# Minibinder replacements against a DUF4411 family protein

The target is a DUF4411 family protein from the PVC group.

Target sequence: MYVFDTNIFRYLDNMYPKRFTSLWQHLDKLVAEKRLWSVKEVFNEIEYVCQSSHVADWAKNNRTIFRKPQSTEEYKIIMEIFKYPQYRDFIRKEHLLKGYPVADPFIIASAKVNNAFVVTQEKLVKNGARIPNACLVLETQCINMEQFLEREKLEF

Starting binder, the first template: PIELTEEEQDALDDAIQRVIDFYNNNPDFDGDGDDDDDDRRWDRLFSEFMRLFERAEEQALRRAA

All structures are computed, and each binding change comes from a model's assessment of the predicted interface, not from measurement.

## Mutant 1

Changing binder asparagine 24 to arginine and phenylalanine 53 to tyrosine lowers predicted affinity. In helix 1, Asn24 hydrogen-bonds to target His95, whereas the longer arginine reaches target Gly99 and the Tyr100 backbone. In helix 2, Phe53 rests against target Thr72, Tyr75, Lys76 and Met79, but tyrosine keeps only Thr72 and Lys76. Either loss could matter.

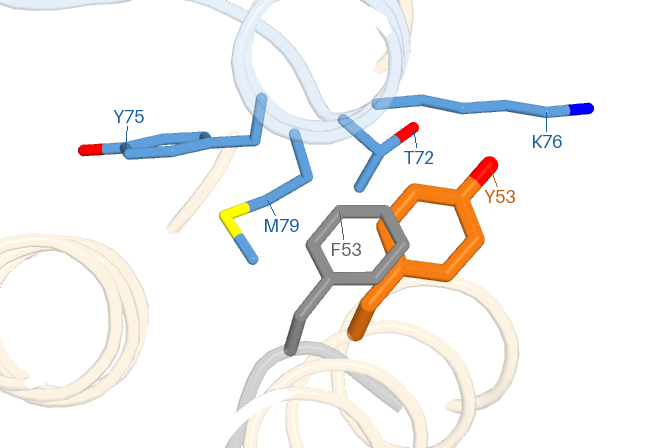
Phenylalanine 53 to tyrosine, with the old side chain gray, the new one orange, and target Thr72, Tyr75, Lys76 and Met79 blue. Dashes in these pictures mark polar contacts in a single prediction; the text goes by what most predictions agree on, which may be fewer bonds.

## Mutant 2

With valine 19 to isoleucine, asparagine 24 to arginine and tryptophan 42 to aspartate, predicted affinity falls. The larger Ile19 in helix 1 reaches target Phe82 more fully, while Arg24 touches target His95 without the hydrogen bond. In helix 2, Trp42 lies against target Phe82 and Arg88. Aspartate forms a salt bridge with Arg88, which may not repay the lost aromatic surface.

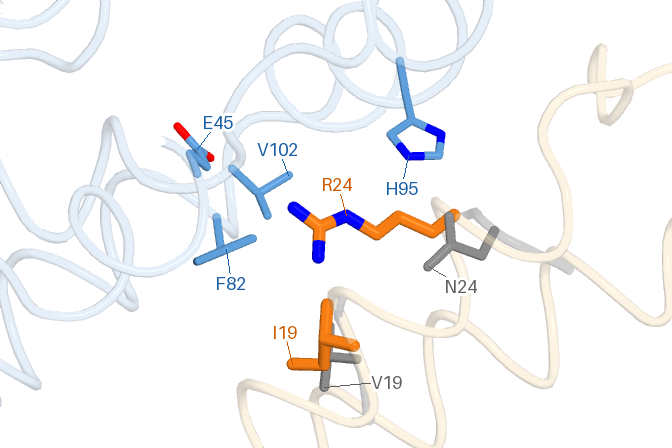
Asparagine 24 to arginine and valine 19 to isoleucine, with target Glu45, Phe82, His95 and Val102.

## Mutant 3

This mutant changes glutamate 3 to leucine, tryptophan 42 to aspartate and phenylalanine 53 to tyrosine, and predicted affinity falls. Leu3, in the binder's opening loop, settles against target Gln70 and Ser71, which glutamate only grazes. Tyr53 hydrogen-bonds to the target's Thr72 backbone but leaves Met79, and Asp42 again trades packing for a salt bridge. The lost hydrophobic contacts may outweigh the gains.

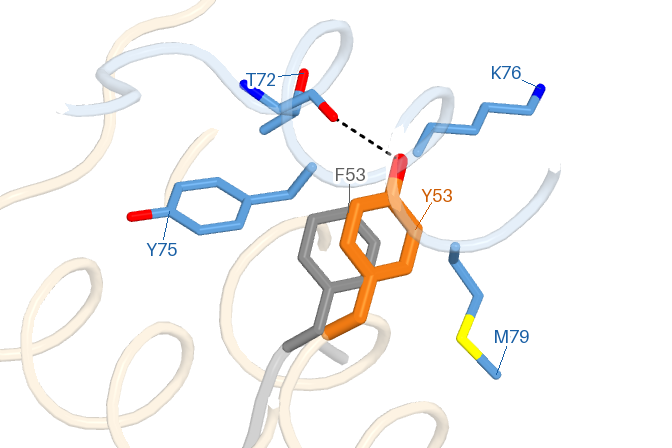
Phenylalanine 53 to tyrosine, beside target Thr72, Tyr75, Lys76 and Met79.

## Mutant 4

Glutamate 7 to alanine and asparagine 24 to arginine together reduce predicted affinity. Position 7 in helix 1 has no lasting target contact with either side chain. Arg24 exchanges target His95 for Leu96 and the Tyr100 backbone, and binder Leu4 loses its backbone hydrogen bond to target Gln70. Arginine is the likelier cause, though it is not tested alone.

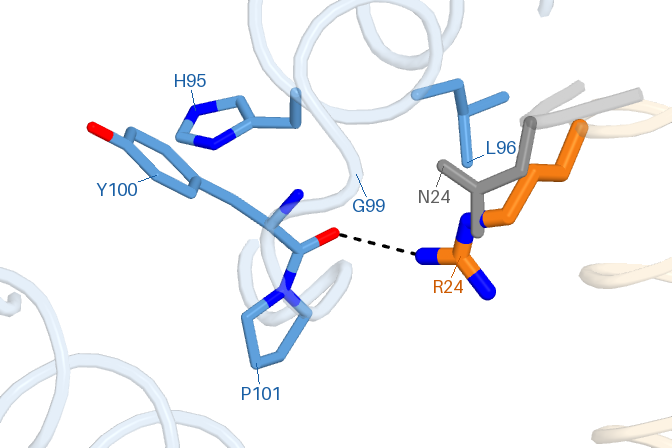
Asparagine 24 to arginine, with target His95, Leu96, Gly99, Tyr100 and Pro101.

## Mutant 5

The replacements are isoleucine 16 to serine, tyrosine 23 to tryptophan and tryptophan 42 to glutamate. Predicted affinity falls sharply, and the binder cannot be placed reliably. In the template's helix 1, Ile16 meets target Ile78, Phe82 and Phe106, and Tyr23 meets target Arg88 and Ile91. Polar residues at 16 and 42 plausibly remove too much hydrophobic cover from target Phe82.

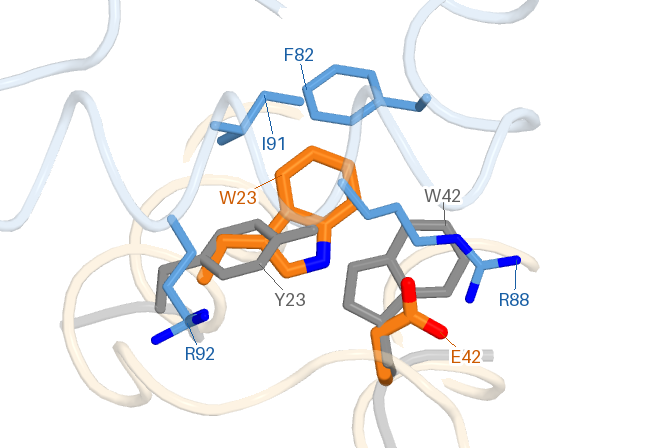
Tyrosine 23 to tryptophan and tryptophan 42 to glutamate, laid onto the template's pose near target Phe82, Arg88, Ile91 and Arg92.

## Mutant 6

Combining glutamate 6 to leucine, tyrosine 23 to tryptophan and tryptophan 42 to glutamine brings a large fall in predicted affinity. No dependable pose emerges. The template's Glu6, in helix 1, only brushes target Lys68. Ile16 is intact this time, so suspicion rests on positions 23 and 42, whose original rings both lie against target Arg88.

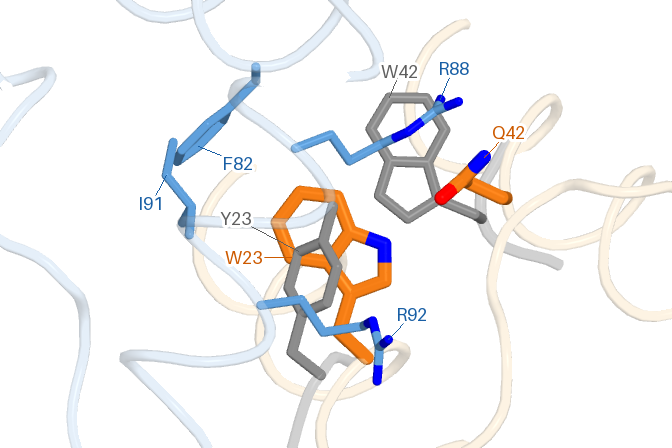
Tyrosine 23 to tryptophan and tryptophan 42 to glutamine, with target Phe82, Arg88, Ile91 and Arg92.

## Mutant 7

With just asparagine 24 to arginine and tryptophan 42 to aspartate, predicted affinity drops steeply. Arg24 leaves target His95 for the Tyr100 backbone, and Asp42 hardly reaches target Arg88. Mutant 2 differs only by having Ile19 and falls less, suggesting that its extra contact with target Phe82 partly compensates for the missing tryptophan.

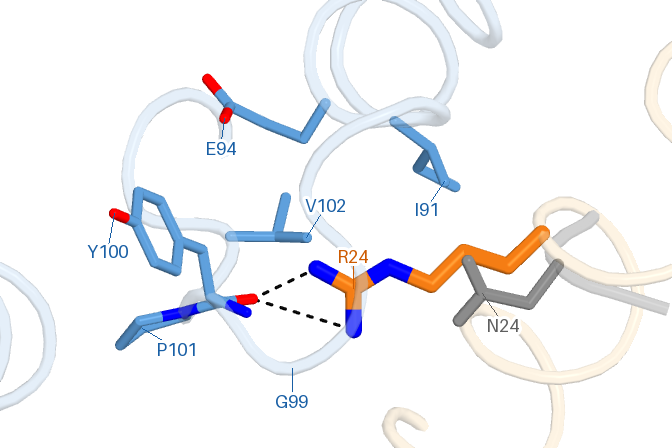
Asparagine 24 to arginine, with the old binder laid onto the new pose near target Ile91, Glu94, Gly99, Tyr100, Pro101 and Val102.

## Mutant 8

Glutamine 9 to asparagine and phenylalanine 53 to proline send predicted affinity far down, leaving the pose uncertain. The template's Gln9, in helix 1, touches target Gln70, which a shorter amide might miss. Proline lacks a backbone amide hydrogen and probably distorts helix 2, besides removing the ring that covers target Tyr75 and Met79.

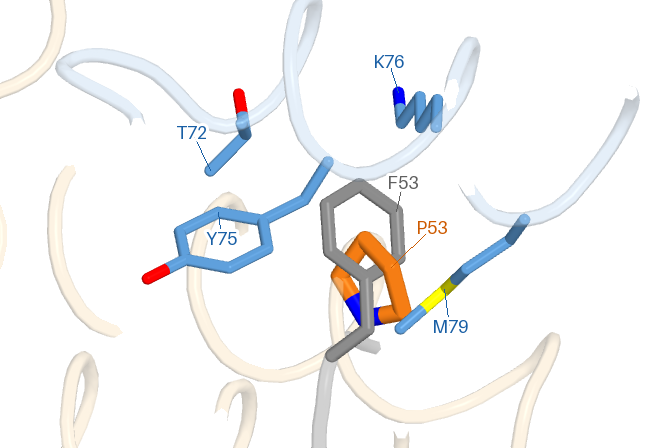
Phenylalanine 53 to proline, with target Thr72, Tyr75, Lys76 and Met79.

## Mutant 9

Here leucine 4 to phenylalanine joins phenylalanine 29 to methionine and phenylalanine 53 to methionine. Predicted affinity falls greatly, with no trustworthy pose. The template's Leu4 fits against target Gln70, Ser71, Thr72 and Tyr75, where a ring may be too bulky. Phe29, in the central loop, binds target Arg92 through its backbone. Flexible Met53 may substitute poorly for a flat ring, but the effects cannot be separated.

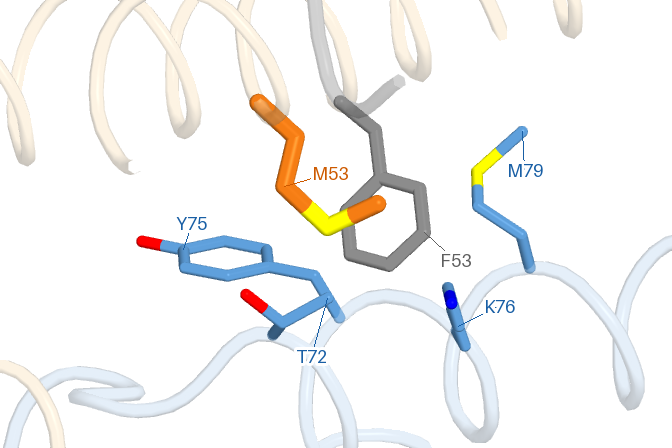
Phenylalanine 53 to methionine, with target Thr72, Tyr75, Lys76 and Met79.

## Mutant 10

Changing glutamate 3 to leucine, alanine 15 to arginine and methionine 50 to glutamate raises predicted affinity. Leu3, like glutamate, only skims target Gln70 and Ser71, and position 15 in helix 1 has no stable contact before or after. In helix 2, Met50 touches target Met79, whereas Glu50 forms a salt bridge with target Lys83. That charge pair is the most plausible gain, although it is not isolated. All three replacements enter the new template.

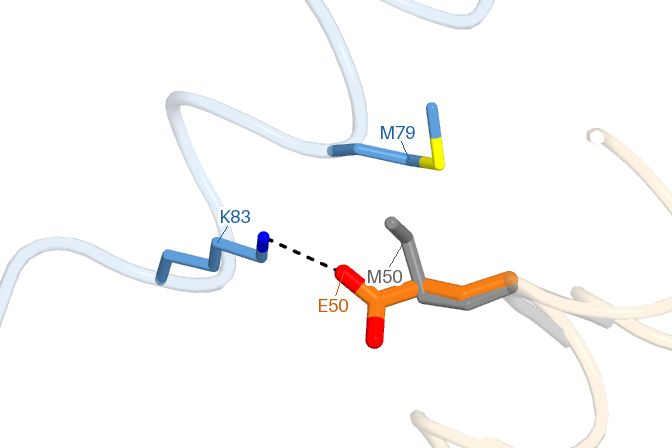
Methionine 50 to glutamate, with target Met79 and Lys83.

## Mutant 11

After glutamate 50 to glutamine and glutamate 57 to leucine, predicted affinity falls steeply. Neutral Gln50 loses the salt bridge to target Lys83. Further along helix 2, Leu57 still touches target Thr72 but cannot pair with Lys76. Removing both acids probably leaves the binder poorly matched to these lysines.

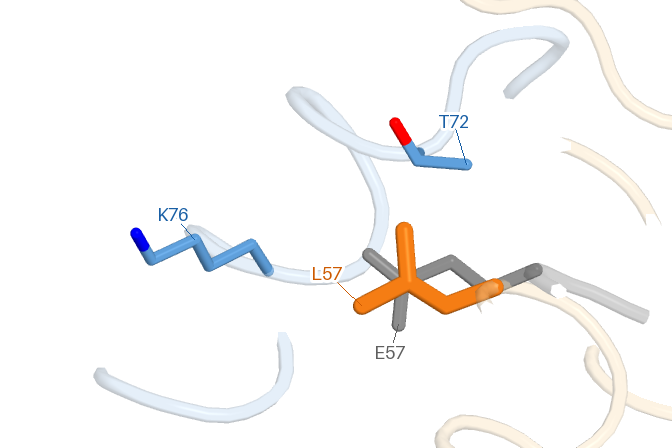
Glutamate 57 to leucine, with target Thr72 and Lys76.

## Mutant 12

Proline 1 to alanine, leucine 12 to asparagine and phenylalanine 49 to leucine lower predicted affinity. The binder's tip loses target Val113, and neighboring Ile2 releases target Thr72. Asn12 in helix 1 still touches target Tyr75, but with a more polar side chain. In helix 2, Leu49 keeps target Met79 and loses Tyr75. Thinner hydrophobic packing may explain the fall.

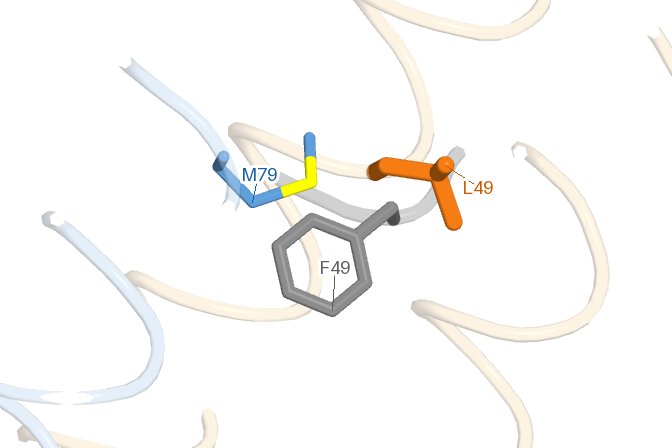
Phenylalanine 49 to leucine, with the old binder laid onto the new pose beside target Met79.

## Mutant 13

This mutant carries tyrosine 23 to tryptophan, glutamate 50 to methionine and phenylalanine 53 to glutamine. The fall in predicted affinity is large. Trp23 adds target Phe82 and Arg88 to the Ile91 contact that tyrosine makes in this template. However, Met50 loses target Lys83, and Gln53 keeps only target Lys76, leaving Thr72, Tyr75 and Met79. The helix 2 losses probably dominate.

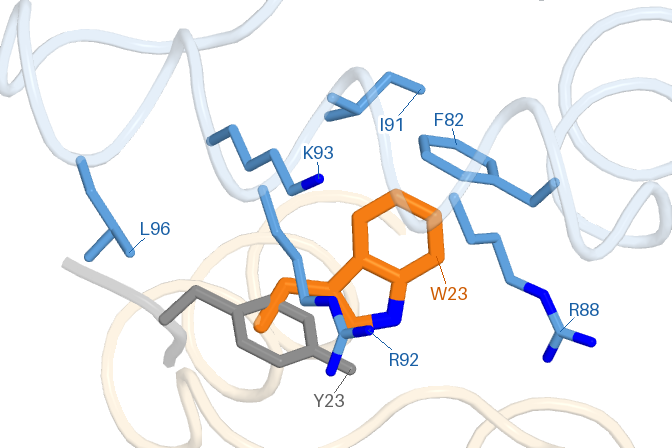
Tyrosine 23 to tryptophan, with target Phe82, Arg88, Ile91, Arg92, Lys93 and Leu96.

## Mutant 14

With isoleucine 16 to glycine and phenylalanine 29 to valine, predicted affinity declines. Position 29 has no persistent contact in either this template or the mutant. Gly16 loses target Phe106 and scarcely meets Phe82. Glycine likely leaves a gap against these rings and may also loosen helix 1.

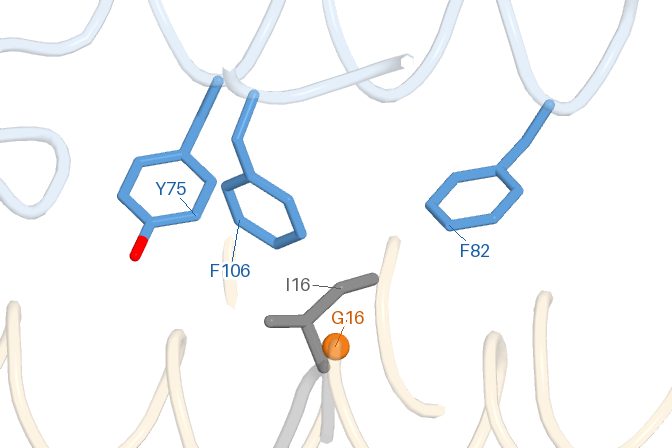
Isoleucine 16 to glycine, with target Tyr75, Phe82 and Phe106.

## Mutant 15

Glutamine 9 to glutamate, asparagine 26 to serine and glutamate 50 to arginine make predicted affinity fall sharply. Glu9 has only marginal contacts where glutamine rests on target Gln70, and loop position 26 stays clear of the target. Arg50 touches target Met79 but has the same charge as Lys83, so the salt bridge disappears, a likely contributor.

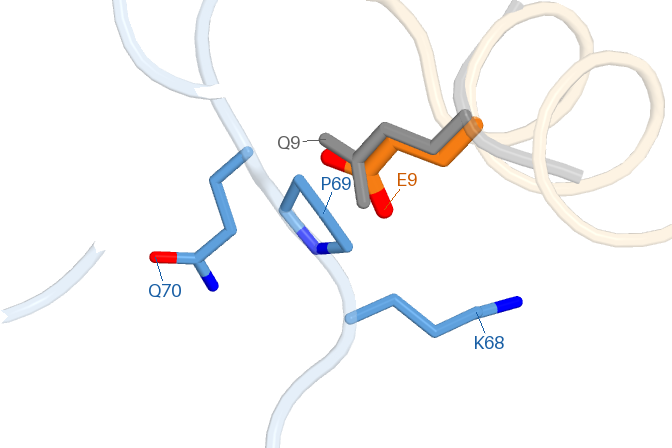
Glutamine 9 to glutamate, with target Lys68, Pro69 and Gln70.

## Mutant 16

The replacements isoleucine 16 to valine, tryptophan 42 to glutamine and phenylalanine 53 to tyrosine cause a large fall in predicted affinity. Val16 keeps target Phe106 but shifts from Phe82 to Tyr75 and Met79. Gln42 hydrogen-bonds to target Arg88 and also leaves Phe82, while Tyr53 loses target Tyr75 and Met79. Uncovering Phe82 from both helices may be especially costly.

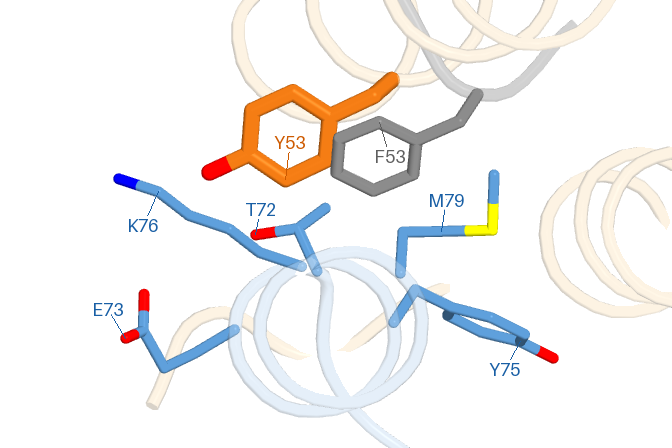
Phenylalanine 53 to tyrosine, with target Thr72, Glu73, Tyr75, Lys76 and Met79.

## Mutant 17

Asparagine 24 to arginine and phenylalanine 53 to tyrosine, applied to the current template, raise predicted affinity. Here Asn24 has no steady contact to surrender, and arginine adds a hydrogen bond to the target's Tyr100 backbone. Tyr53 retains target Thr72, Tyr75, Lys76 and Met79 while hydrogen-bonding to the Thr72 backbone. The same pair costs contacts in mutant 1, so its value apparently depends on the surrounding sequence. Both replacements are kept.

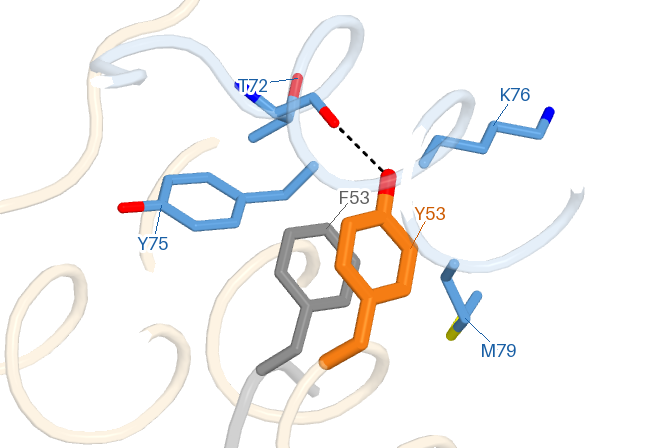
Phenylalanine 53 to tyrosine in the template from mutant 10, with target Thr72, Tyr75, Lys76 and Met79.

## What the predictions favor

Mutant 17 is the best design, carrying Leu3, Arg15, Arg24, Glu50 and Tyr53. Its interface is confidently modelled, and its predicted affinity is far above the starting binder's.

Final sequence: PILLTEEEQDALDDRIQRVIDFYRNNPDFDGDGDDDDDDRRWDRLFSEFERLYERAEEQALRRAA

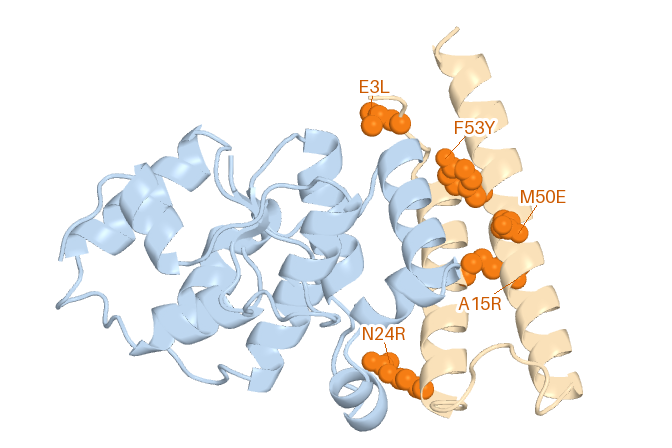
The final complex, with the target pale blue, the binder pale orange and side chains that differ from the start as orange spheres.

The predictions favor hydrophobic cover over target Tyr75, Met79, Phe82 and Phe106. Binder Leu12, Ile16, Val19 and Ile20 supply it from helix 1, and aromatic residues at 46, 49 and 53 from helix 2. Binder Ile2 and Leu4 add backbone hydrogen bonds to target Thr72 and Gln70.

Around this core, the models favor acids facing lysines: binder Glu50 with target Lys83, and binder Asp10 and Asp13 with target Lys68. Binder Tyr23 packs and hydrogen-bonds at target Phe82 and Arg88. Arg24 and Tyr53 are favored together when their hydrogen bonds come without sacrificing other contacts.

Replacements to avoid, judged only in combinations, are smaller residues at 16, tryptophan at 23, nonaromatic residues at 53 and loss of the acid at 50. Polar replacements for Trp42 also always accompany lower predicted affinity, although that tryptophan has no steady target contact in the final model.